# Side-chain changes in a minibinder against a Beijerinckia response regulator

The starting design is an 87-residue helical minibinder modelled against a response regulator transcription factor from Beijerinckia sp. L45, or possibly one domain of it.

Target sequence: MVSVVLVEDDKAVREALRFSLAIEGFDILAYDSAEAFLRDDHALLSQCLVVDQQMPGMTGIDLVAALRKRECLIPSILITTWPRQALRMRAFQAGCRAILEKPLKGNVLSDCIHAAIREARSRPA

Starting binder: SNMDLEKFVKEVKRVADTLQVNDSYSVGIVAFALGLKEYLEHKSEGVTMEEVLELLKEAYEELAEYYGFEDAEEVFEELAEKFKALA

Modelled complex:
Amino acid sequence: MVSVVLVEDDKAVREALRFSLAIEGFDILAYDSAEAFLRDDHALLSQCLVVDQQMPGMTGIDLVAALRKRECLIPSILITTWPRQALRMRAFQAGCRAILEKPLKGNVLSDCIHAAIREARSRPA
Amino acid sequence: SNMDLEKFVKEVKRVADTLQVNDSYSVGIVAFALGLKEYLEHKSEGVTMEEVLELLKEAYEELAEYYGFEDAEEVFEELAEKFKALA
């Protein structure tokens, strides 16, 4: 079973995404903030991070940058509503593997998670 | 009550808007996710899966009318089976 961290501050949105991923067979660890995730060392063993960009406090990009400073290379997928070019550049520079624009229809998120995990396993550490 | 149903439908619409989804399956995912949360939070207080499924059926019928879904019954049946498996 593939383990995924989900970071989303809106409780109802977080539960919707958790349910969507659970029915696809993922094992989900969900957090209501980037700070809450960073305090949980167990979550750093997960195979993929899905994080919303728009959060109070640390944004999704801030979280990925913080993980890279800690030498955590967890494949990271940013979800957002309006990814302008400047945001895309910042996300990739911070270390995001992918950026998915809402709406997340069909299997787009699950396919992206599987692709990110496959790519990470094929790269030398 | 109708008040609870109305609040539930309003919350589903809000979440769907945040995710920018409006198709029958995606809106159904939102509704069932919120329903599962209600069940898990309140089952120790006597709320049953069947009561939550009835709320979900009524709520999804309203959402189907609002969004114009033509496959609502099929989508509901599929998601209800997944809901029962996860609960």
């Amino acid at each position: 079973m593939v383990s995924v961290v989900l970071v989303e501050d809106d409780k109802a949105v977080r539960e919707a995404l958790r349910f969507s991923l659970a029915i696809e067979g993922f094992d989900i660890l969900a957090y209501d903030s980037a700070e809450a995730f960073l305090r949980d060392d167990h979550a750093l063993l997960s195979q993929c991070l899905v994080v919303d960009q728009q959060m109070p406090g640390m944004t999704g990009i801030d979280l990925v940058a913080a993980l890279r400073k800690r030498e955590c290379l967890i494949p990271s997928i940013l979800i957002t509503t309006w990814p302008r070019q400047a945001l895309r550049m910042r996300a990739f520079q911070a270390g995001c593997r992918a950026i998915l624009e809402k709406p997340l229809k069909g299997n787009v998120l699950s396919d992206c998670i599987h692709a990110a995990i496959r790519e990470a396993r094929s790269r030398p550490a | 009550s109708n008040m609870d149903l109305e609040k539930f439908v309003k919350e589903v619409k809000r979440v769907a808007d945040t995710l920018q989804v409006n198709d029958s399956y995606s809106v159904g995912i939102v509704a069932f996710a919120l329903g599962l949360k209600e069940y898990l939070e309140h089952k120790s207080e006597g709320v049953t899966m069947e009561e939550v499924l009835e709320l979900l059926k009524e709520a999804y019928e309203e959402l189907a009318e609002y969004y114009g879904f033509e496959d609502a019954e099929e989508v509901f049946e599929e998601l209800a089976e997944k809901f029962k498996a996860l609960a």

Binder helices 1, 2 and 4 gather around one target helix. On helix 1, V15, T18 and L19 cover target V13, and R14 pairs with target D10. Helix 2 sets I29, F32, A33 and L36 against target F19, while its K37 and E41 meet target K11. From helix 4, K82 and L86 reach target I23 and F19, respectively.

Every structure and binding outcome here is computed, and none comes from measurement. Each round alters the template, the best design so far, and is compared with it. Residues belong to the binder unless marked as the target's.

## Helix 2 and the flanking contacts

In round 1, with A33→V/K37→E, affinity for the target will probably decrease. A33 lies against target A16 and F19, and K37 against target K11 and E15. Glutamate should relieve the repulsion between the lysines, but branched valine may crowd the helix contact. The variant has no reliable pose in which to check either idea.

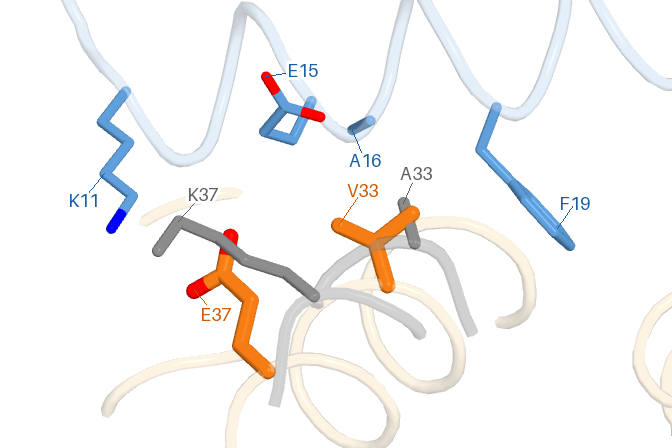
A33→V/K37→E beside target K11, E15, A16 and F19, with old side chains gray, new ones orange and target residues blue. In every panel, a dashed line is a polar contact in that particular model; only those that persist from model to model count as bonds in the text.

Following Q20→G/E65→K in round 2, the binder is expected to bind about as tightly as the template, which is kept. Glycine gives up most of the loop's contact with target P103, and position 65 on helix 3 makes no steady contact either way. The glutamine appears dispensable.

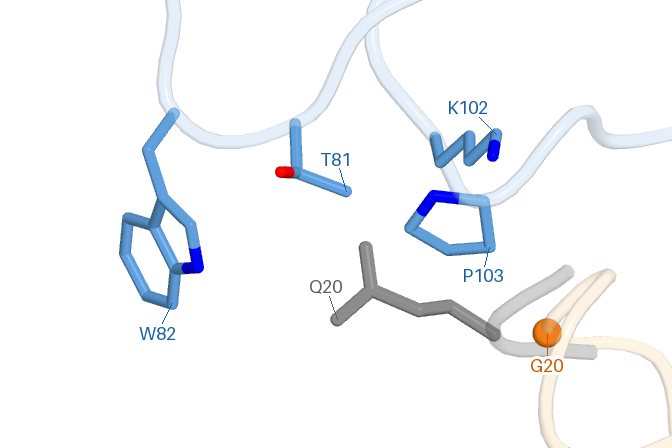
Q20→G near target T81, W82, K102 and P103.

Round 3, E11→R/V21→A/L86→G, destabilizes the modelled complex. E11 only grazes target A12, and V21 target P103 and L104, whereas L86 rests on target F19. Losing that hydrophobic cover is a plausible cause, although the variant cannot be placed with confidence and the three effects remain entangled.

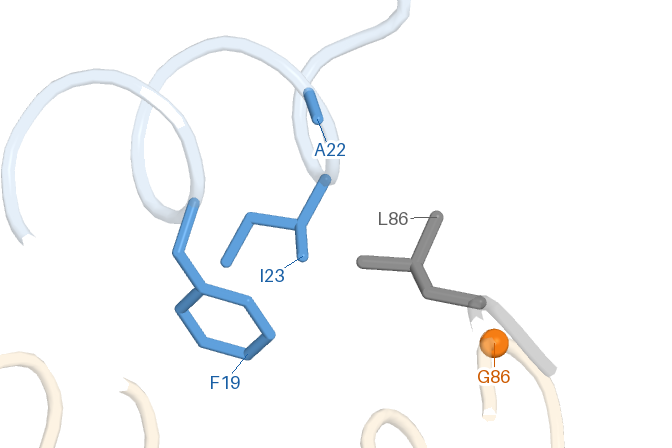
L86→G with target F19, A22 and I23.

With F32→L/A33→F in round 4, predicted affinity falls. Both original residues touch target F19, and the variant yields no dependable pose. Moving the aromatic ring one position along may force it into a space that suits only a small residue.

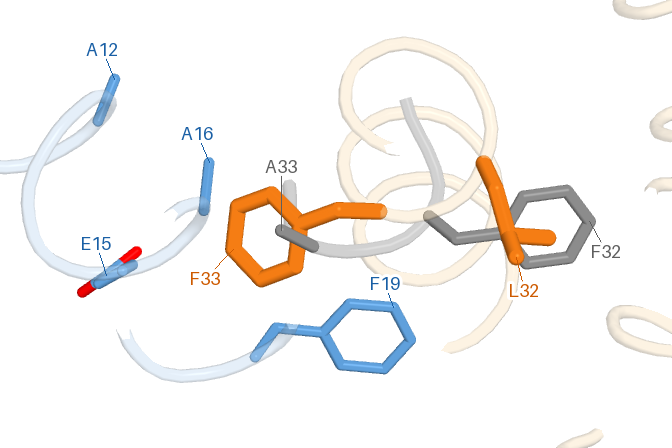
F32→L/A33→F beside target A12, E15, A16 and F19.

After R14→Y/L34→Y in round 5, predicted binding is about as tight as before, and the template stays. The salt bridge from R14 to target D10 and the contact of L34 with target A12 both disappear, and neither tyrosine finds a steady partner. Neither contact seems essential here.

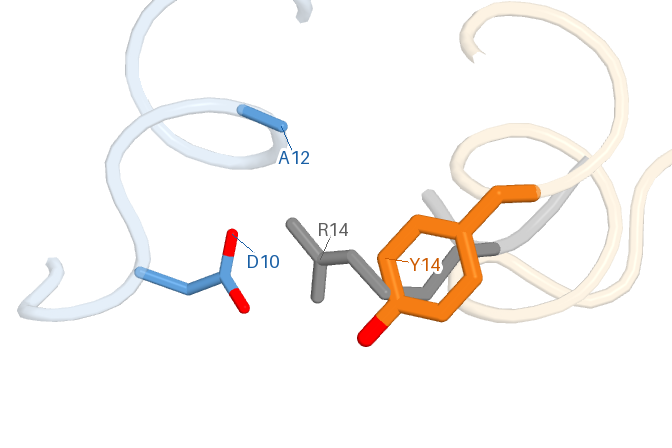
R14→Y near target D10 and A12.

In round 6, L34→N/K37→R is computed to destabilize the complex, leaving its geometry uncertain. Asparagine puts a polar amide where leucine meets the methyl group of target A12, and arginine keeps a positive charge near target K11. Either could contribute.

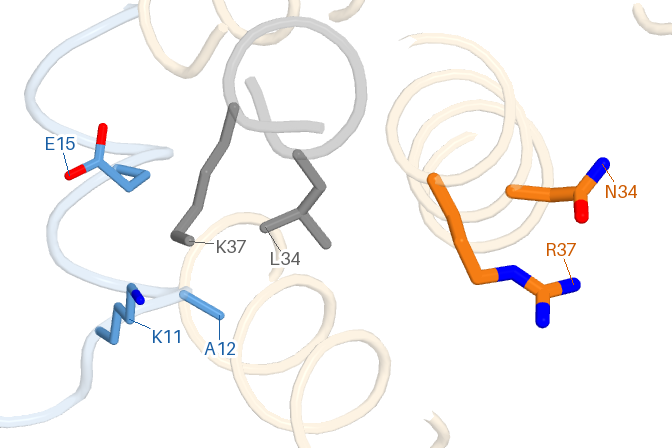
L34→N/K37→R laid onto the earlier design's pose, with target K11, A12 and E15.

Given R14→K/I29→V in round 7, affinity will probably drop. No trustworthy pose emerges. Lysine retains the charge that pairs with target D10, while valine shortens the side chain lying on target F19 and S20. Since R14 is replaceable in round 5, suspicion falls more on position 29.

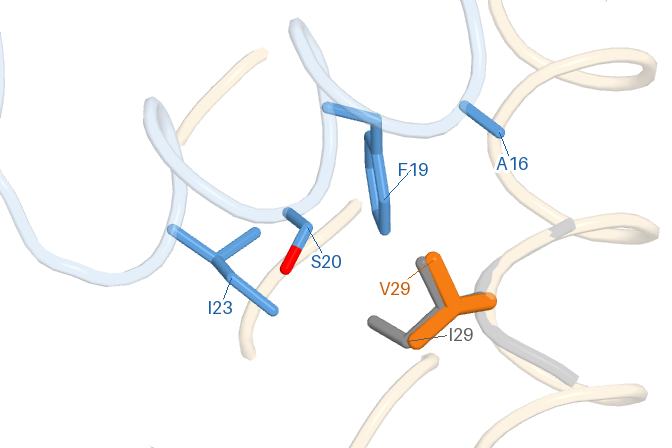
I29→V with target A16, F19, S20 and I23.

## The surface around target K11 and V13

Following T18→I/K37→F in round 8, the binder is predicted to bind more tightly, and this variant becomes the template. Isoleucine keeps threonine's contact with target V13 but offers a wholly nonpolar surface. Phenylalanine still lies along target K11 and E15, now without the like-charge clash. Both are chemically reasonable gains, and their shares are unknown.

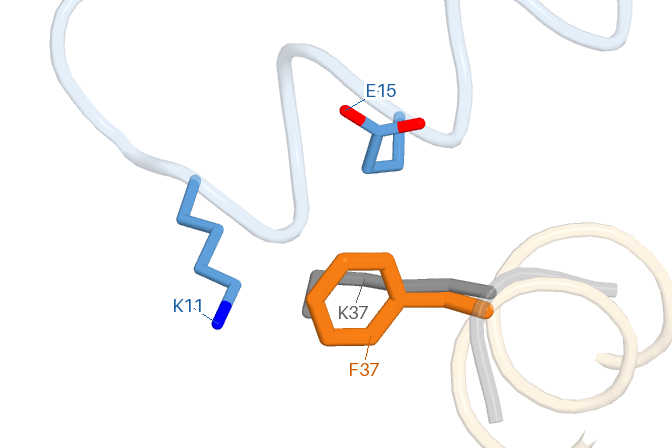
K37→F beside target K11 and E15.

Round 9, I18→N/V30→L, strongly destabilizes the predicted complex, and no credible pose remains. Asparagine is a poor match for hydrophobic target V13. V30 only brushes target A16, but a longer leucine might still push the helices apart.

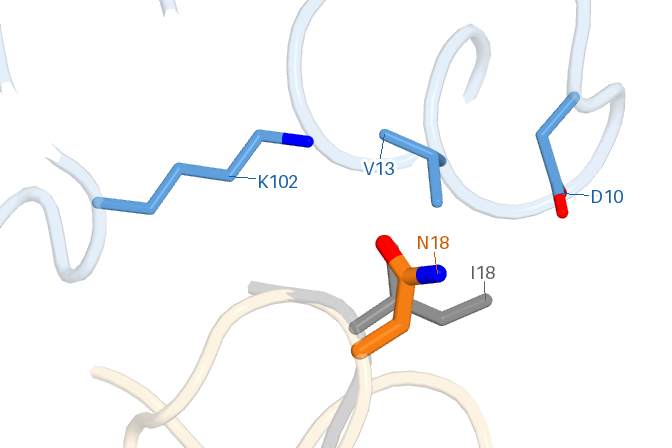
I18→N with target D10, V13 and K102.

With A33→V/F37→H in round 10, affinity will probably decrease sharply. Histidine replaces the ring on target K11 and E15 with a more polar one, and the binder cannot be positioned reliably. Valine at 33 now accompanies a predicted loss with two different residues at 37, which suggests crowding against target A16 and F19.

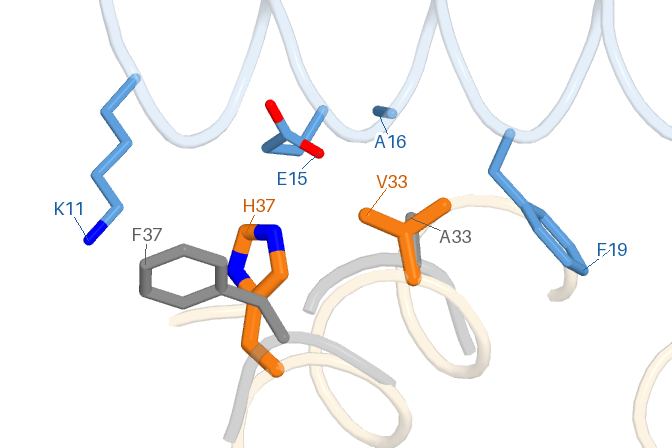
A33→V/F37→H beside target K11, E15, A16 and F19.

## The patch around target F19 and I23

After R14→H/I29→W/L86→W in round 11, the binder is expected to bind far less tightly. In the template, R14 pairs with target D10, I29 lies on target F19 and S20, and L86 on target F19 and A22. Two tryptophans may overfill this patch, although there is no settled pose to show it.

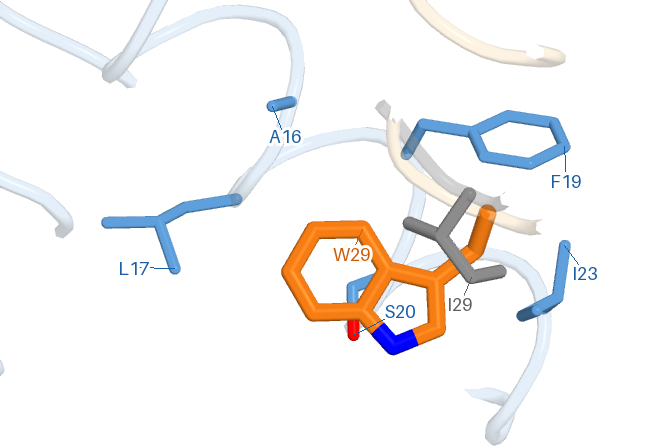
I29→W with target A16, L17, F19, S20 and I23.

In round 12, L34→M/K82→L destabilizes the computed complex and leaves the pose unresolved. The original residues touch target A12 and I23, respectively. Both replacements are hydrophobic and look compatible with those partners, so the contacts do not explain the result.

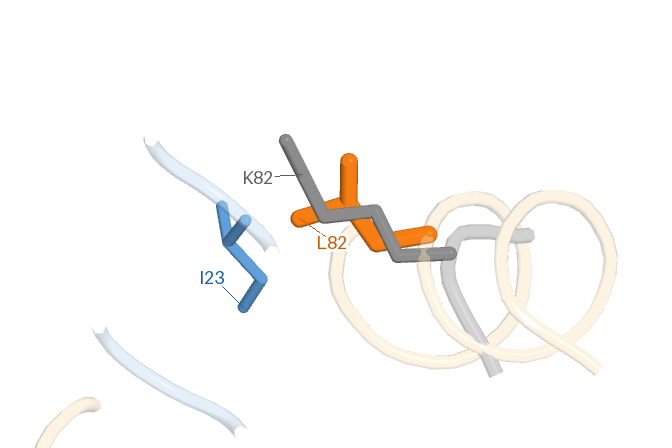
K82→L next to target I23.

## Helix 2 along the target helix

With F37→D/L55→F in round 13, affinity will probably increase, and both changes are carried forward. Aspartate trades the ring's packing on target K11 for a salt bridge, while still touching the like-charged target E15. Position 55 on helix 3 has no steady target contact before or after, but L86 newly reaches target I23. The gain could reflect the charge pair, a small shift within the binder, or both.

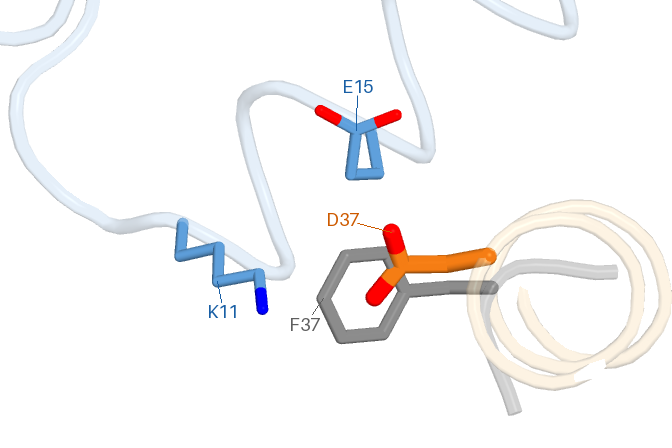
F37→D beside target K11 and E15.

Following Q20→G/A33→G in round 14, the binder is predicted to bind far more tightly and becomes the template. Both glycines retain only glancing contacts, G20 with target P103 and G33 with target E15, A16 and F19. However, I29 now meets target I23, and V30 settles onto target A16. Glycine usually costs helix stability, but removing the methyl group at 33 may let the two helices approach more closely. The neutral result with Q20→G in round 2 also points toward position 33, although the partner change and template differ.

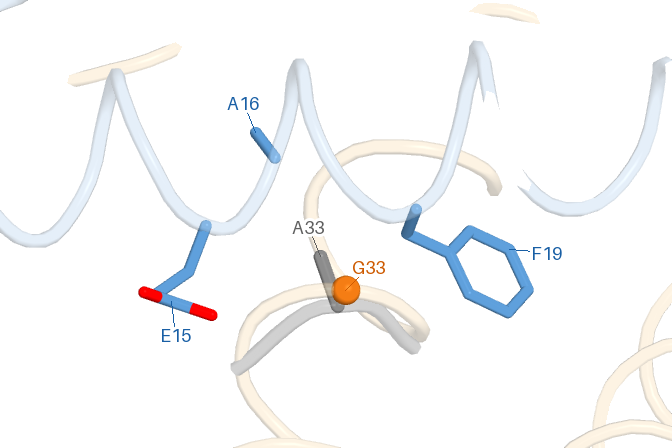
A33→G with target E15, A16 and F19.

Round 15, Y25→R/E38→F/M49→L, stabilizes the modelled complex, and all three changes are kept. Like the tyrosine, R25 skims target I23, and it also just reaches target E24, where a positive charge could help. Positions 38 and 49 have no steady target contact in either form. F83 on helix 4 gains contact with target F19, so the benefit may be indirect.

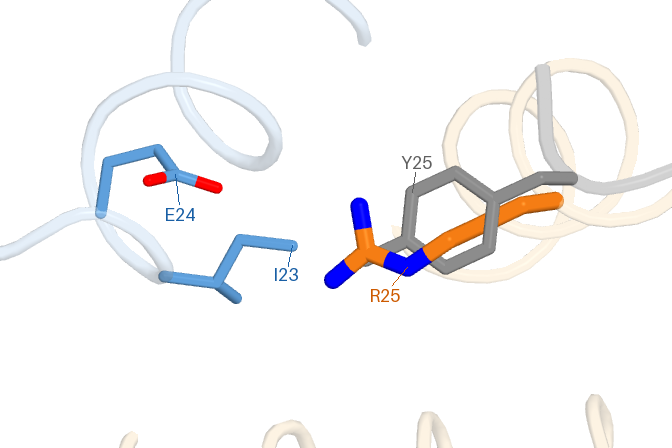
Y25→R near target I23 and E24.

With F32→M/D37→S/E70→D in round 16, predicted affinity stays about the same, and the template is retained. Methionine takes over the contact with target F19, and loop position 70 has no steady partner either way. Serine still touches target E15 but loses both the salt bridge to target K11 and the repulsion from target E15. These effects may roughly cancel.

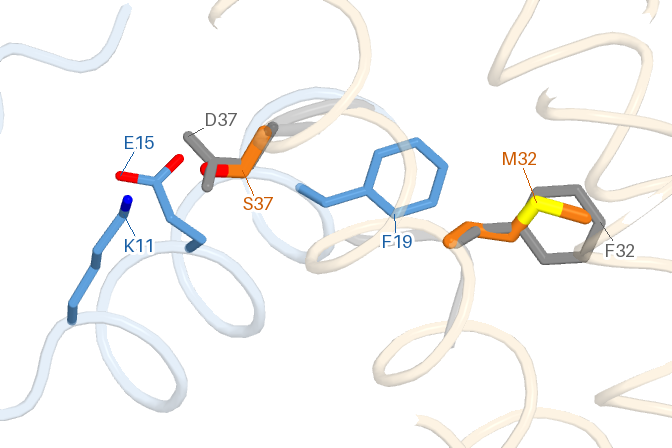
F32→M/D37→S with target K11, E15 and F19.

After I29→M/G33→Y in round 17, the binder is expected to bind much less tightly, with no convincing pose. Methionine replaces the branched side chain on target S20 and I23. Tyrosine adds a large ring where glycine faces target E15, A16 and F19, again consistent with a lack of room at 33.

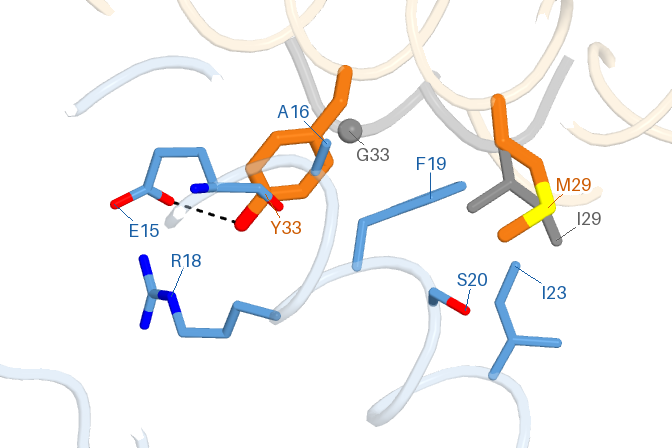
I29→M/G33→Y with target E15, A16, R18, F19, S20 and I23.

## The final interface

The best design is the round 15 variant, which carries T18→I/Q20→G/Y25→R/A33→G/K37→D/E38→F/M49→L/L55→F relative to the start. It has a confidently modelled interface and far stronger predicted binding than the starting design.

Final binder: SNMDLEKFVKEVKRVADILGVNDSRSVGIVAFGLGLDFYLEHKSEGVTLEEVLEFLKEAYEELAEYYGFEDAEEVFEELAEKFKALA

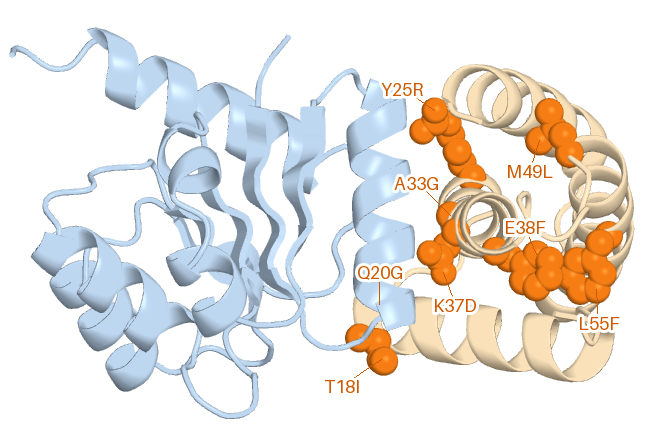
The final complex, with the target pale blue, the binder pale orange and side chains that differ from the start shown as orange spheres.

The predictions favor a close hydrophobic fit around the target helix. V15, I18 and L19 cover target A12, V13 and L17, while F32, L36, F83 and L86 surround target F19. Methionine appears acceptable at 32. I29, against target S20 and I23, and V30, against target A16, are best retained, as is L86, since every variant replacing one of them fares worse, though always alongside other changes.

Position 33 appears to need the smallest possible residue. At 37, the predictions favor aspartate or serine, with E41 also pairing with target K11, whereas the salt bridge from R14 to target D10 seems optional. The features to avoid are anything larger than alanine at 33, a positive charge at 37, asparagine at 18, and tryptophans crowded around target F19.